A binder for this site on chorismate mutase has to suit two kinds of chemistry at once. The target's helices display oily leucines and methionines among charged glutamates and arginines, while neighboring loops expose polar backbone. Covering the oily groups is generally favorable, but polar groups that lose their water need new partners.

Target sequence: MTTATTTTASPASPVSETTAPASPEAEIATARERIDALDAEIIALVRERMAVSATVQEARIAGGGRRVHLSREMEILTRFRTELGGHGTTLAMTLLELSRGRV

Starting design, a 93-residue minibinder: GKKRLRDLAKEIKELQEDLEELKISVPAAEQPLADIKKNGDPKSPATQEAVEDATDWVAGNKFMYRRDRSELDETIAEYKEEEAWVAANGDNS

In silico complex, binder last:
Amino acid sequence: MTTATTTTASPASPVSETTAPASPEAEIATARERIDALDAEIIALVRERMAVSATVQEARIAGGGRRVHLSREMEILTRFRTELGGHGTTLAMTLLELSRGRV
Amino acid sequence: GKKRLRDLAKEIKELQEDLEELKISVPAAEQPLADIKKNGDPKSPATQEAVEDATDWVAGNKFMYRRDRSELDETIAEYKEEEAWVAANGDNS
């Protein structure tokens, strides 16, 4: 799938022209479009993480292991907390719930 | 069979040990939150951020307790089901 979200430029343009300085309203609109694109990427990564996590769980079930590993999941919480602050802890909790394999 | 029962019993023991660790880590997370609320200026942005971080960390530790507890309950249920299956098919067999 192509990731282009704007009007396609003419073929073989090696250098894009810089647009004129934008108004504050146009700058806000552009930033919101970029945030929407980032949100789409985040959603895709979460779905990929869920899929990878499911394959790990399947391998562990085949080997008779546990689905929840305290040390591993605490490492994840700690990493998100360190990188993103207290809200990172909450994000990690949500990611772990999404990847539980019972949902 | 009997091998699966031994494997499940091992998992139960490991989950119980994890829960014992969490019984220590949850109050350890709660203490800084209590200290900040007692000693901090509730109108200070820095205090508010510290309260948020500590609150979320308490929630994270309690979340881990609930997940581990849930896995233990499921594993105990699996053990009981396997135990009944072995009895019906004989370990006897």

Binding has not been measured here; every structure and outcome comes from a computer prediction. Each round makes one or two swaps in the binder and compares the variant with the working design, the best so far.

## Round 1: position 64

The binder's Met64, on its second helix, rests against target Leu70, Glu73, Met74 and Leu77. Could swapping methionine 64 to arginine cost the binder some of its grip?

Prediction: Yes, the modelled grip loosens greatly, and no reliable bound arrangement emerges. A charge is probably hard to bury in this mostly oily patch, even beside a glutamate.

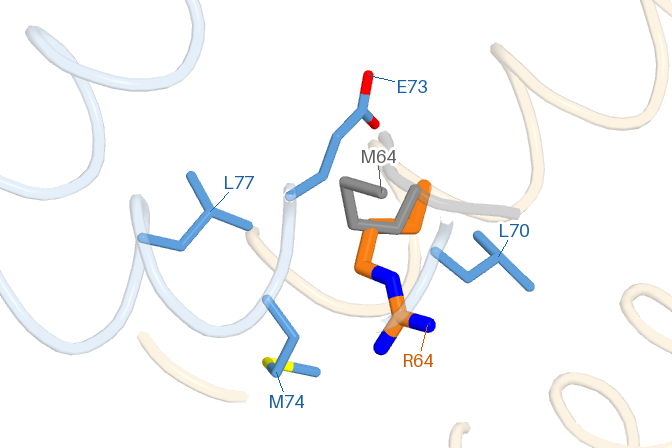
Methionine 64 to arginine, with the old side chain gray, the new one orange, and target Leu70, Glu73, Met74 and Leu77 blue. Only one of the repeated predictions is pictured each time, with dashes for its possible hydrogen bonds; a bond that most other predictions lack is treated as absent in the text.

## Round 2: positions 57 and 67

Binder Trp57 covers target Met74, Leu77, Thr78, Arg81 and Thr89. Binder Arg67 forms salt bridges with target Glu73 and Glu97 and hydrogen-bonds to the Leu96 backbone. Would you keep or drop a variant with tryptophan 57 to tyrosine and arginine 67 to aspartate?

Prediction: Drop it; computed binding suffers badly, and the binder cannot be placed with confidence. The smaller ring may cover too little, and aspartate may repel the glutamates, but the effects cannot be separated.

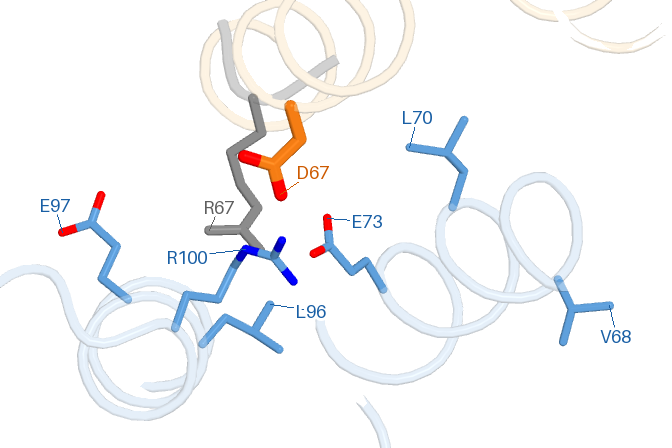
Arginine 67 to aspartate, with target Glu73, Leu96, Glu97 and Arg100.

## Round 3: positions 11 and 63

Binder Glu11, on the first helix, grazes target Gly65 and Arg66, while binder Phe63 lies against target Met93, Leu96 and Glu97. If you introduce glutamate 11 to aspartate and phenylalanine 63 to aspartate, does binding go down?

Prediction: Yes, it is expected to drop sharply, with no dependable model of the complex. Putting a charge in place of a ring on oily surface is the likelier cause, though neither swap is tested alone.

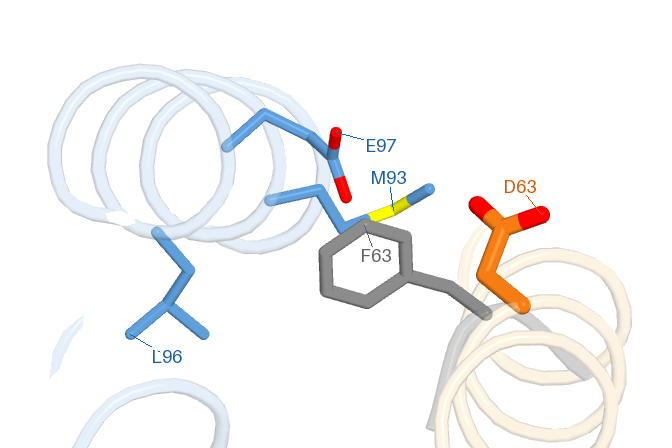
Phenylalanine 63 to aspartate, overlaid on the earlier design's pose, with target Met93, Leu96 and Glu97.

## Round 4: positions 64 and 68

Binder Met64 occupies the patch around target Met74, and binder Asp68 has no lasting partner. Could methionine 64 to leucine with aspartate 68 to tyrosine weaken the grip?

Prediction: No, the modelled grip tightens greatly, and both swaps enter the working design. Leu64 sits on target Met74 and Leu77. Tyr68 lies along target Val68, His69, Leu70 and Glu73, hydrogen-bonding to Glu73 and the backbone of His69 and Leu70. The less flexible leucine, the added tyrosine contacts, or both may be responsible.

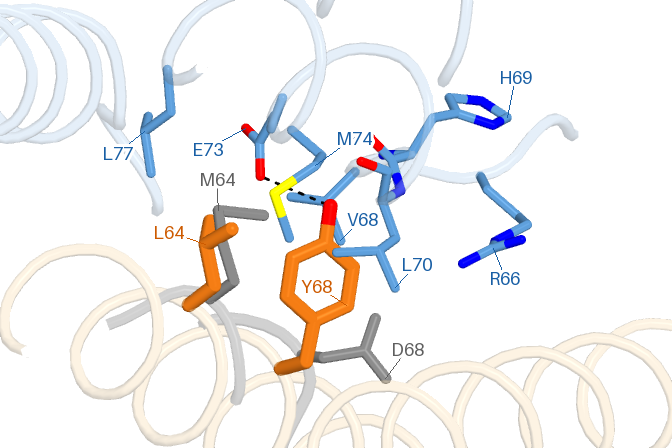
Methionine 64 to leucine and aspartate 68 to tyrosine, with target Val68, His69, Leu70, Glu73, Met74 and Leu77.

## Round 5: positions 21 and 71

Binder Glu21 touches target Leu70; binder Glu71 touches target Val68 and pairs with Arg100. Would you keep glutamate 21 to threonine plus glutamate 71 to isoleucine?

Prediction: Either way; computed binding hardly shifts, so the working design stands. Thr21 and Ile71 retain the packing. New polar contacts elsewhere, with target Arg67, may offset the lost salt bridge.

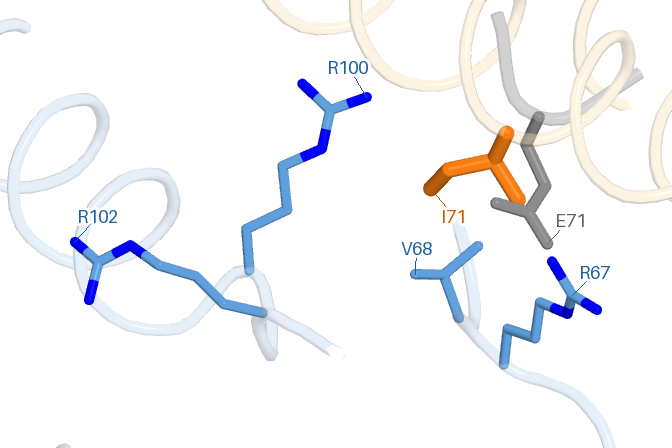
Glutamate 71 to isoleucine, with target Arg67, Val68 and Arg100.

## Round 6: positions 56 and 71

Binder Asp56 hydrogen-bonds to the target backbone from His87 through Thr90, and binder Glu71 meets target Val68 and Arg100. With aspartate 56 to phenylalanine and glutamate 71 to methionine, does binding go down?

Prediction: No, it holds roughly steady in the model, and neither swap is retained. The binder shifts, with Met71 touching target Arg67 and Val68. Phe56 takes over target Leu77, Thr78 and Arg81 from binder Trp57, so one ring seems merely to replace another.

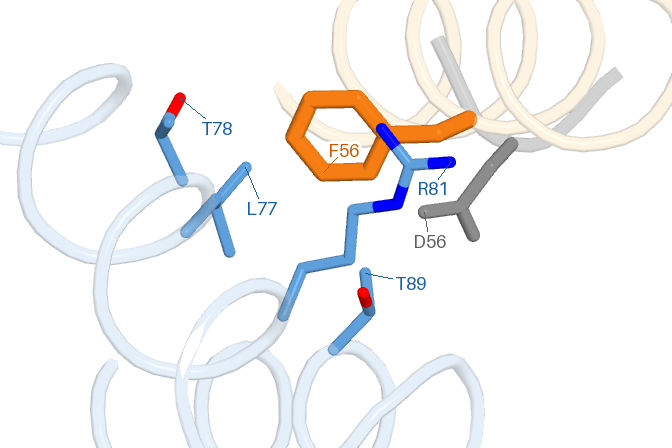
Aspartate 56 to phenylalanine, with the old binder overlaid on the new pose beside target Leu77, Thr78, Arg81 and Thr89.

## Round 7: positions 18 and 64

Binder Asp18 pairs with target Arg66 and touches Leu70; binder Leu64 rests on target Met74 and Leu77. Could aspartate 18 to tryptophan with leucine 64 to isoleucine cost some grip?

Prediction: Yes, the modelled grip is far looser. Trp18 meets target Ser71, the salt bridge disappears, and binder Glu21 and Leu22 leave target Leu70. Ile64 keeps leucine's partners and adds target Glu73. The bulky ring may displace the first helix, although isoleucine's different branching could also matter.

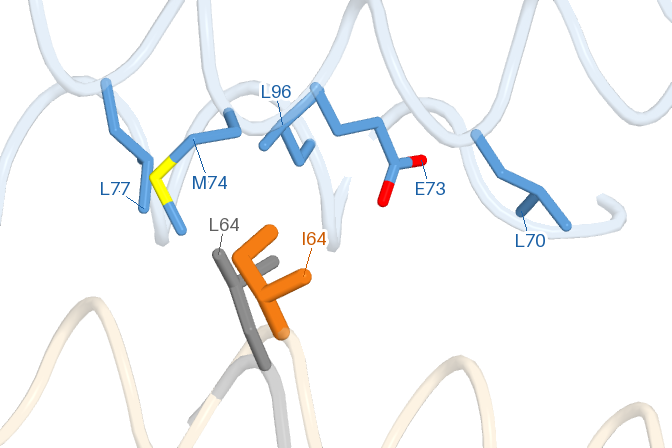
Leucine 64 to isoleucine, with target Leu70, Glu73, Met74 and Leu77.

## Round 8: position 21

Binder Glu21 leans on target Leu70. Would you keep or drop glutamate 21 to threonine on its own?

Prediction: Either way; expected binding is about the same, and glutamate stays. Threonine touches the same leucine, suggesting that this contact needs no charge.

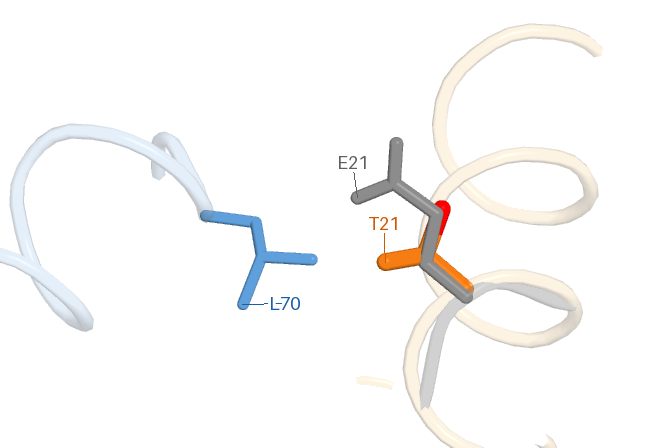
Glutamate 21 to threonine, with target Leu70.

## Round 9: position 71

Binder Glu71 contacts target Val68 and forms a salt bridge with Arg100. If you swap glutamate 71 to phenylalanine, does binding fall?

Prediction: No, computed binding stays about level, and the swap is set aside. The ring lies against both target residues, while binder Glu74 picks up the salt bridge, perhaps compensating.

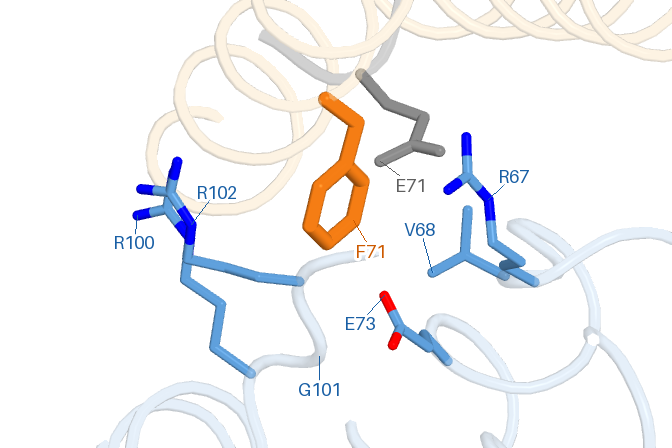
Glutamate 71 to phenylalanine, with target Arg67, Val68 and Arg100.

## Round 10: positions 56 and 68

Binder Asp56 bonds to the target backbone from His87 through Thr90, and binder Tyr68 spans target Val68, His69, Leu70 and Glu73. Could aspartate 56 to asparagine with tyrosine 68 to threonine loosen the grip?

Prediction: No, the modelled grip stays much as before, and the working design is unchanged. Asn56 bonds to the backbone of target Gly86, while Thr68 finds no stable partner. The tyrosine's contacts thus look dispensable, hinting that leucine matters more in round 4.

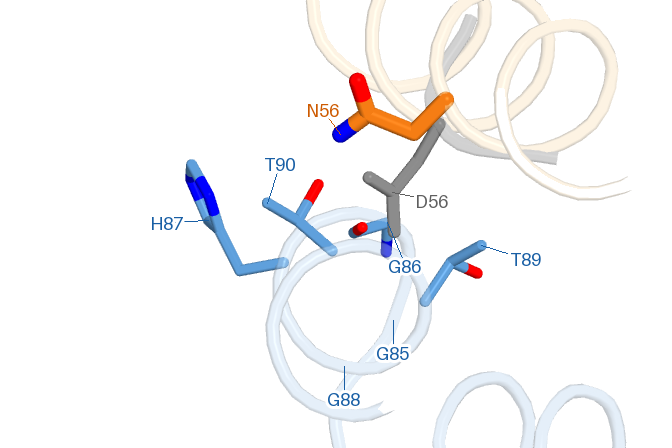
Aspartate 56 to asparagine, with target Gly85 through Thr90.

## Round 11: position 57

Binder Trp57 spreads across target Met74, Leu77, Thr78, Arg81 and Thr89. Would you keep the tryptophan 57 to aspartate variant?

Prediction: Drop it; computed binding suffers. Asp57 makes no lasting contact, and binder Asp56 loses part of its hold on the target backbone. A short, charged side chain probably cannot replace the ring's broad nonpolar face.

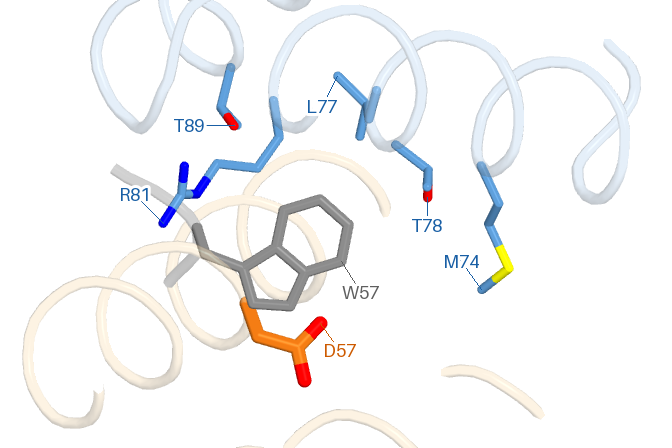
Tryptophan 57 to aspartate, with target Met74, Leu77, Thr78, Arg81 and Thr89.

## Round 12: positions 74 and 78

Binder Glu74 has no regular partner, while binder Glu78 pairs with target Arg67. Does binding go down with glutamate 74 to aspartate and glutamate 78 to glutamine?

Prediction: No, it is expected to hold about steady, and neither swap is carried forward. Neither new residue consistently reaches the target, so this outlying salt bridge probably contributes little.

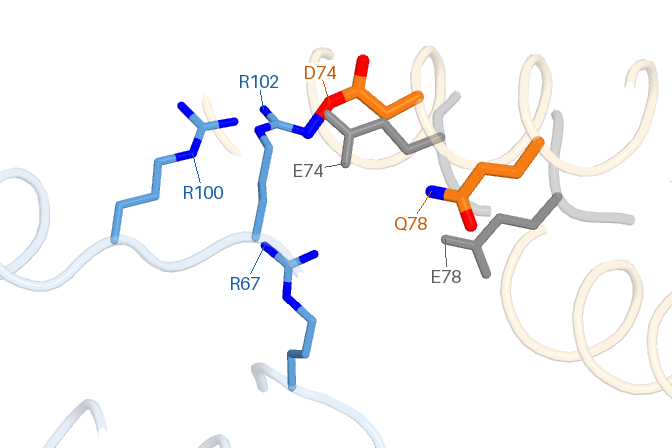
Glutamate 74 to aspartate and glutamate 78 to glutamine, with target Arg67, Arg100 and Arg102.

## Round 13: positions 67 and 78

Binder Arg67 pairs with target Glu73 and lies against Leu96 and the like-charged Arg100. Binder Glu78 pairs with the target's own Arg67. Could arginine 67 to tyrosine with glutamate 78 to asparagine cost some grip?

Prediction: Yes, the modelled grip loosens. Tyr67 touches only target Arg100, and Asn78 has no steady partner. Since round 12 tolerates losing the bridge at position 78, removing the arginine is the likelier cause.

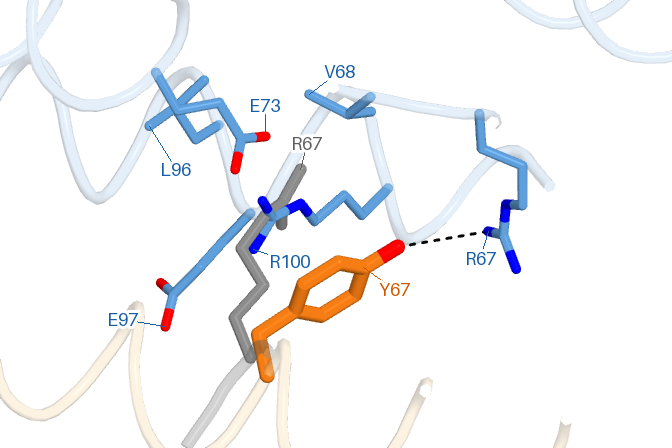
Arginine 67 to tyrosine, with target Glu73, Leu96, Glu97 and Arg100.

## Round 14: position 11

Binder Glu11 rests against Arg66 in a target loop. Would you keep or drop glutamate 11 to asparagine?

Prediction: Keep it; computed binding improves, and Asn11 joins the working design. It hydrogen-bonds to the backbone of target Gly64 and nestles against Gly65 and Arg66, while binder Asp7 also reaches the loop. A short, neutral amide seems to suit the backbone that glycines leave exposed.

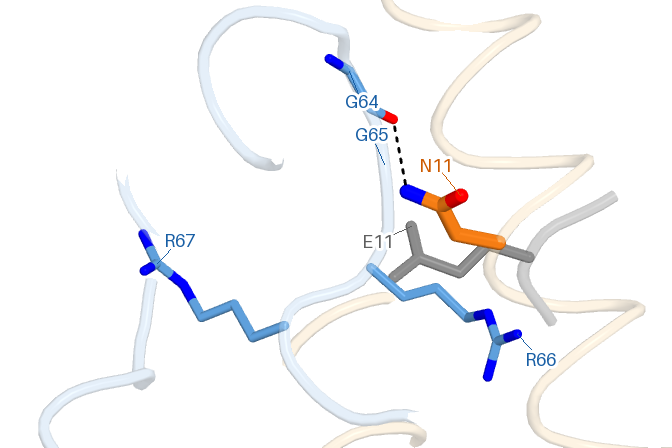
Glutamate 11 to asparagine, with target Gly64 through Arg67.

## Round 15: positions 14 and 68

Binder Glu14 pairs with target Arg66, and binder Tyr68 hydrogen-bonds to target His69, Leu70 and Glu73. If you introduce glutamate 14 to aspartate and tyrosine 68 to threonine, does binding drop?

Prediction: No, it barely moves in the model, so the working design stands. Asp14 preserves the salt bridge, and Thr68 only brushes target Val68. Binder Leu64 gains contact with target Leu70 and Glu73, possibly making up for the missing ring.

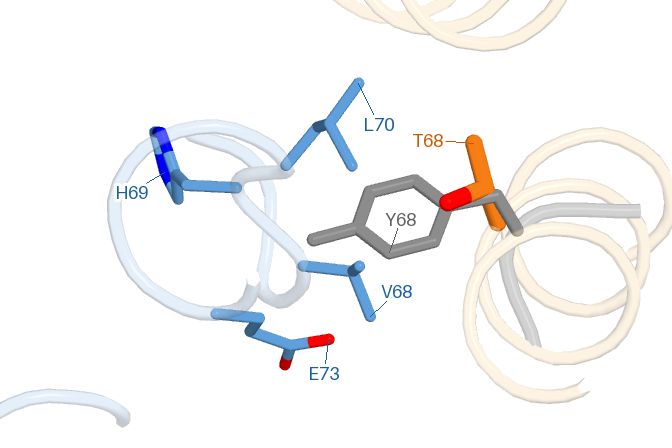
Tyrosine 68 to threonine, with target Val68, His69, Leu70 and Glu73.

## Round 16: positions 11 and 56

Binder Asn11 bonds to the target backbone at Gly64, as binder Asp56 does at His87, Thr89 and Thr90. Could asparagine 11 to histidine with aspartate 56 to histidine weaken the grip?

Prediction: No, the modelled grip is about the same, and neither swap is adopted. His11 reproduces asparagine's contacts, while His56 bonds to target Thr90 and the Gly86 backbone. Histidine's ability to donate and accept hydrogen bonds may let it serve in both places.

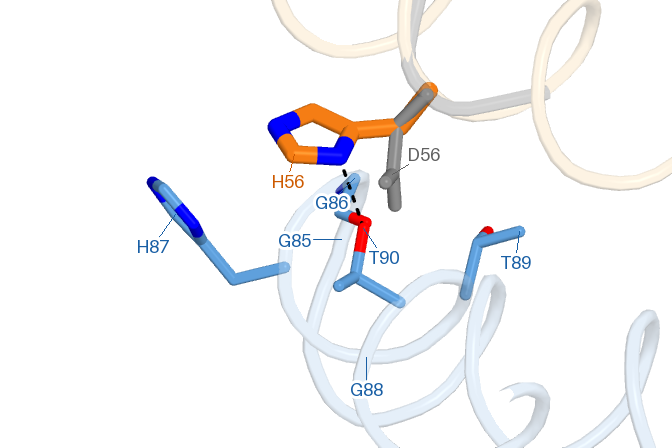
Aspartate 56 to histidine, with target Gly85 through Thr90.

## Round 17: positions 15 and 56

Binder Leu15 touches target Arg66, and binder Asp56 bonds to target His87, Thr89 and Thr90. Would you keep leucine 15 to tyrosine plus aspartate 56 to lysine?

Prediction: Keep it; computed binding improves, and both swaps enter the working design. Tyr15 still touches target Arg66 and adds a hydrogen bond to the target's Arg67 backbone, while binder Asn11 gains one to target Gly65. Lys56 simply rests on target Gly86. A better hold on the loop around Arg66 is a plausible reason, but neither swap is isolated.

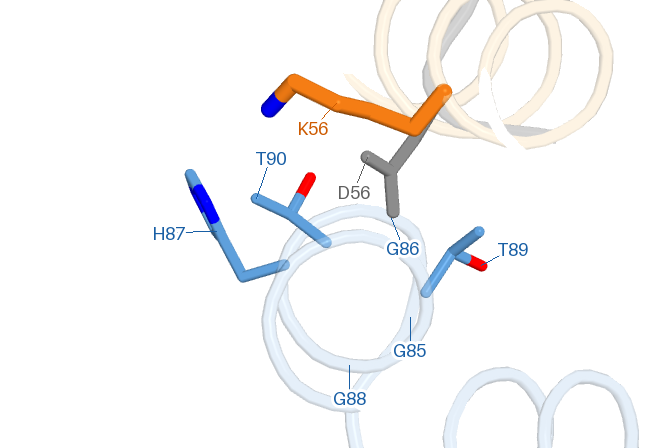
Aspartate 56 to lysine, with target Gly85 through Thr90.

## Round 18: positions 18 and 67

Binder Asp18 pairs with target Arg66 and touches Leu70; binder Arg67 pairs with target Glu73 and bonds to the Leu96 backbone. With aspartate 18 to phenylalanine and arginine 67 to tyrosine, does binding go down?

Prediction: Yes, it is expected to fall steeply. Phe18 lies on target Val68, His69 and Leu70, and Tyr67 on target Leu96 and Arg100. This packing apparently cannot repay the lost salt bridges and backbone bonds.

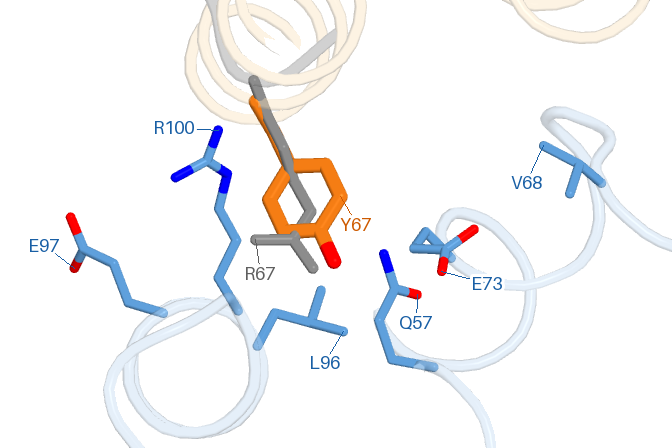
Arginine 67 to tyrosine, with target Val68, Glu73, Leu96, Glu97 and Arg100.

## What the predictions favor

The best design overall comes from round 17 and is predicted to bind far better than the start. It carries glutamate 11 to asparagine, leucine 15 to tyrosine, aspartate 56 to lysine, methionine 64 to leucine and aspartate 68 to tyrosine.

Final sequence: GKKRLRDLAKNIKEYQEDLEELKISVPAAEQPLADIKKNGDPKSPATQEAVEDATKWVAGNKFLYRRYRSELDETIAEYKEEEAWVAANGDNS

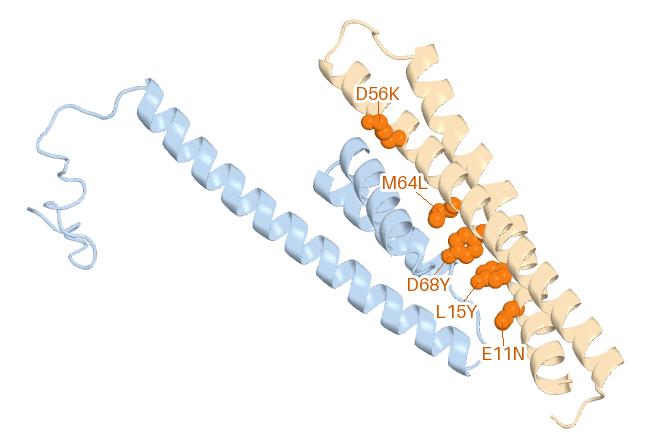
The final complex, with the target pale blue, the binder pale orange, and side chains that differ from the start as orange spheres.

On the binder's second helix, the predictions favor a nonpolar center: Trp57 and Leu64 over target Met74 and Leu77, and Phe63 over target Met93 and Leu96. Beside it, they favor an arginine at binder position 67 to pair with target Glu73.

On the first helix, they favor polar partners for the target loop from Gly64 through Arg67. Binder Asn11 has the clearest support, Tyr15 may help, and acidic side chains at positions 14 and 18 complement target Arg66.

Binder positions 21, 56, 68, 71, 74 and 78 appear tolerant, so extra contacts there need not improve predicted binding. The models argue against charges in place of the nonpolar residues at 57, 63 and 64, large rings at 18, and replacing the arginine at 67, though the evidence for 18, 63 and 67 comes only from paired swaps.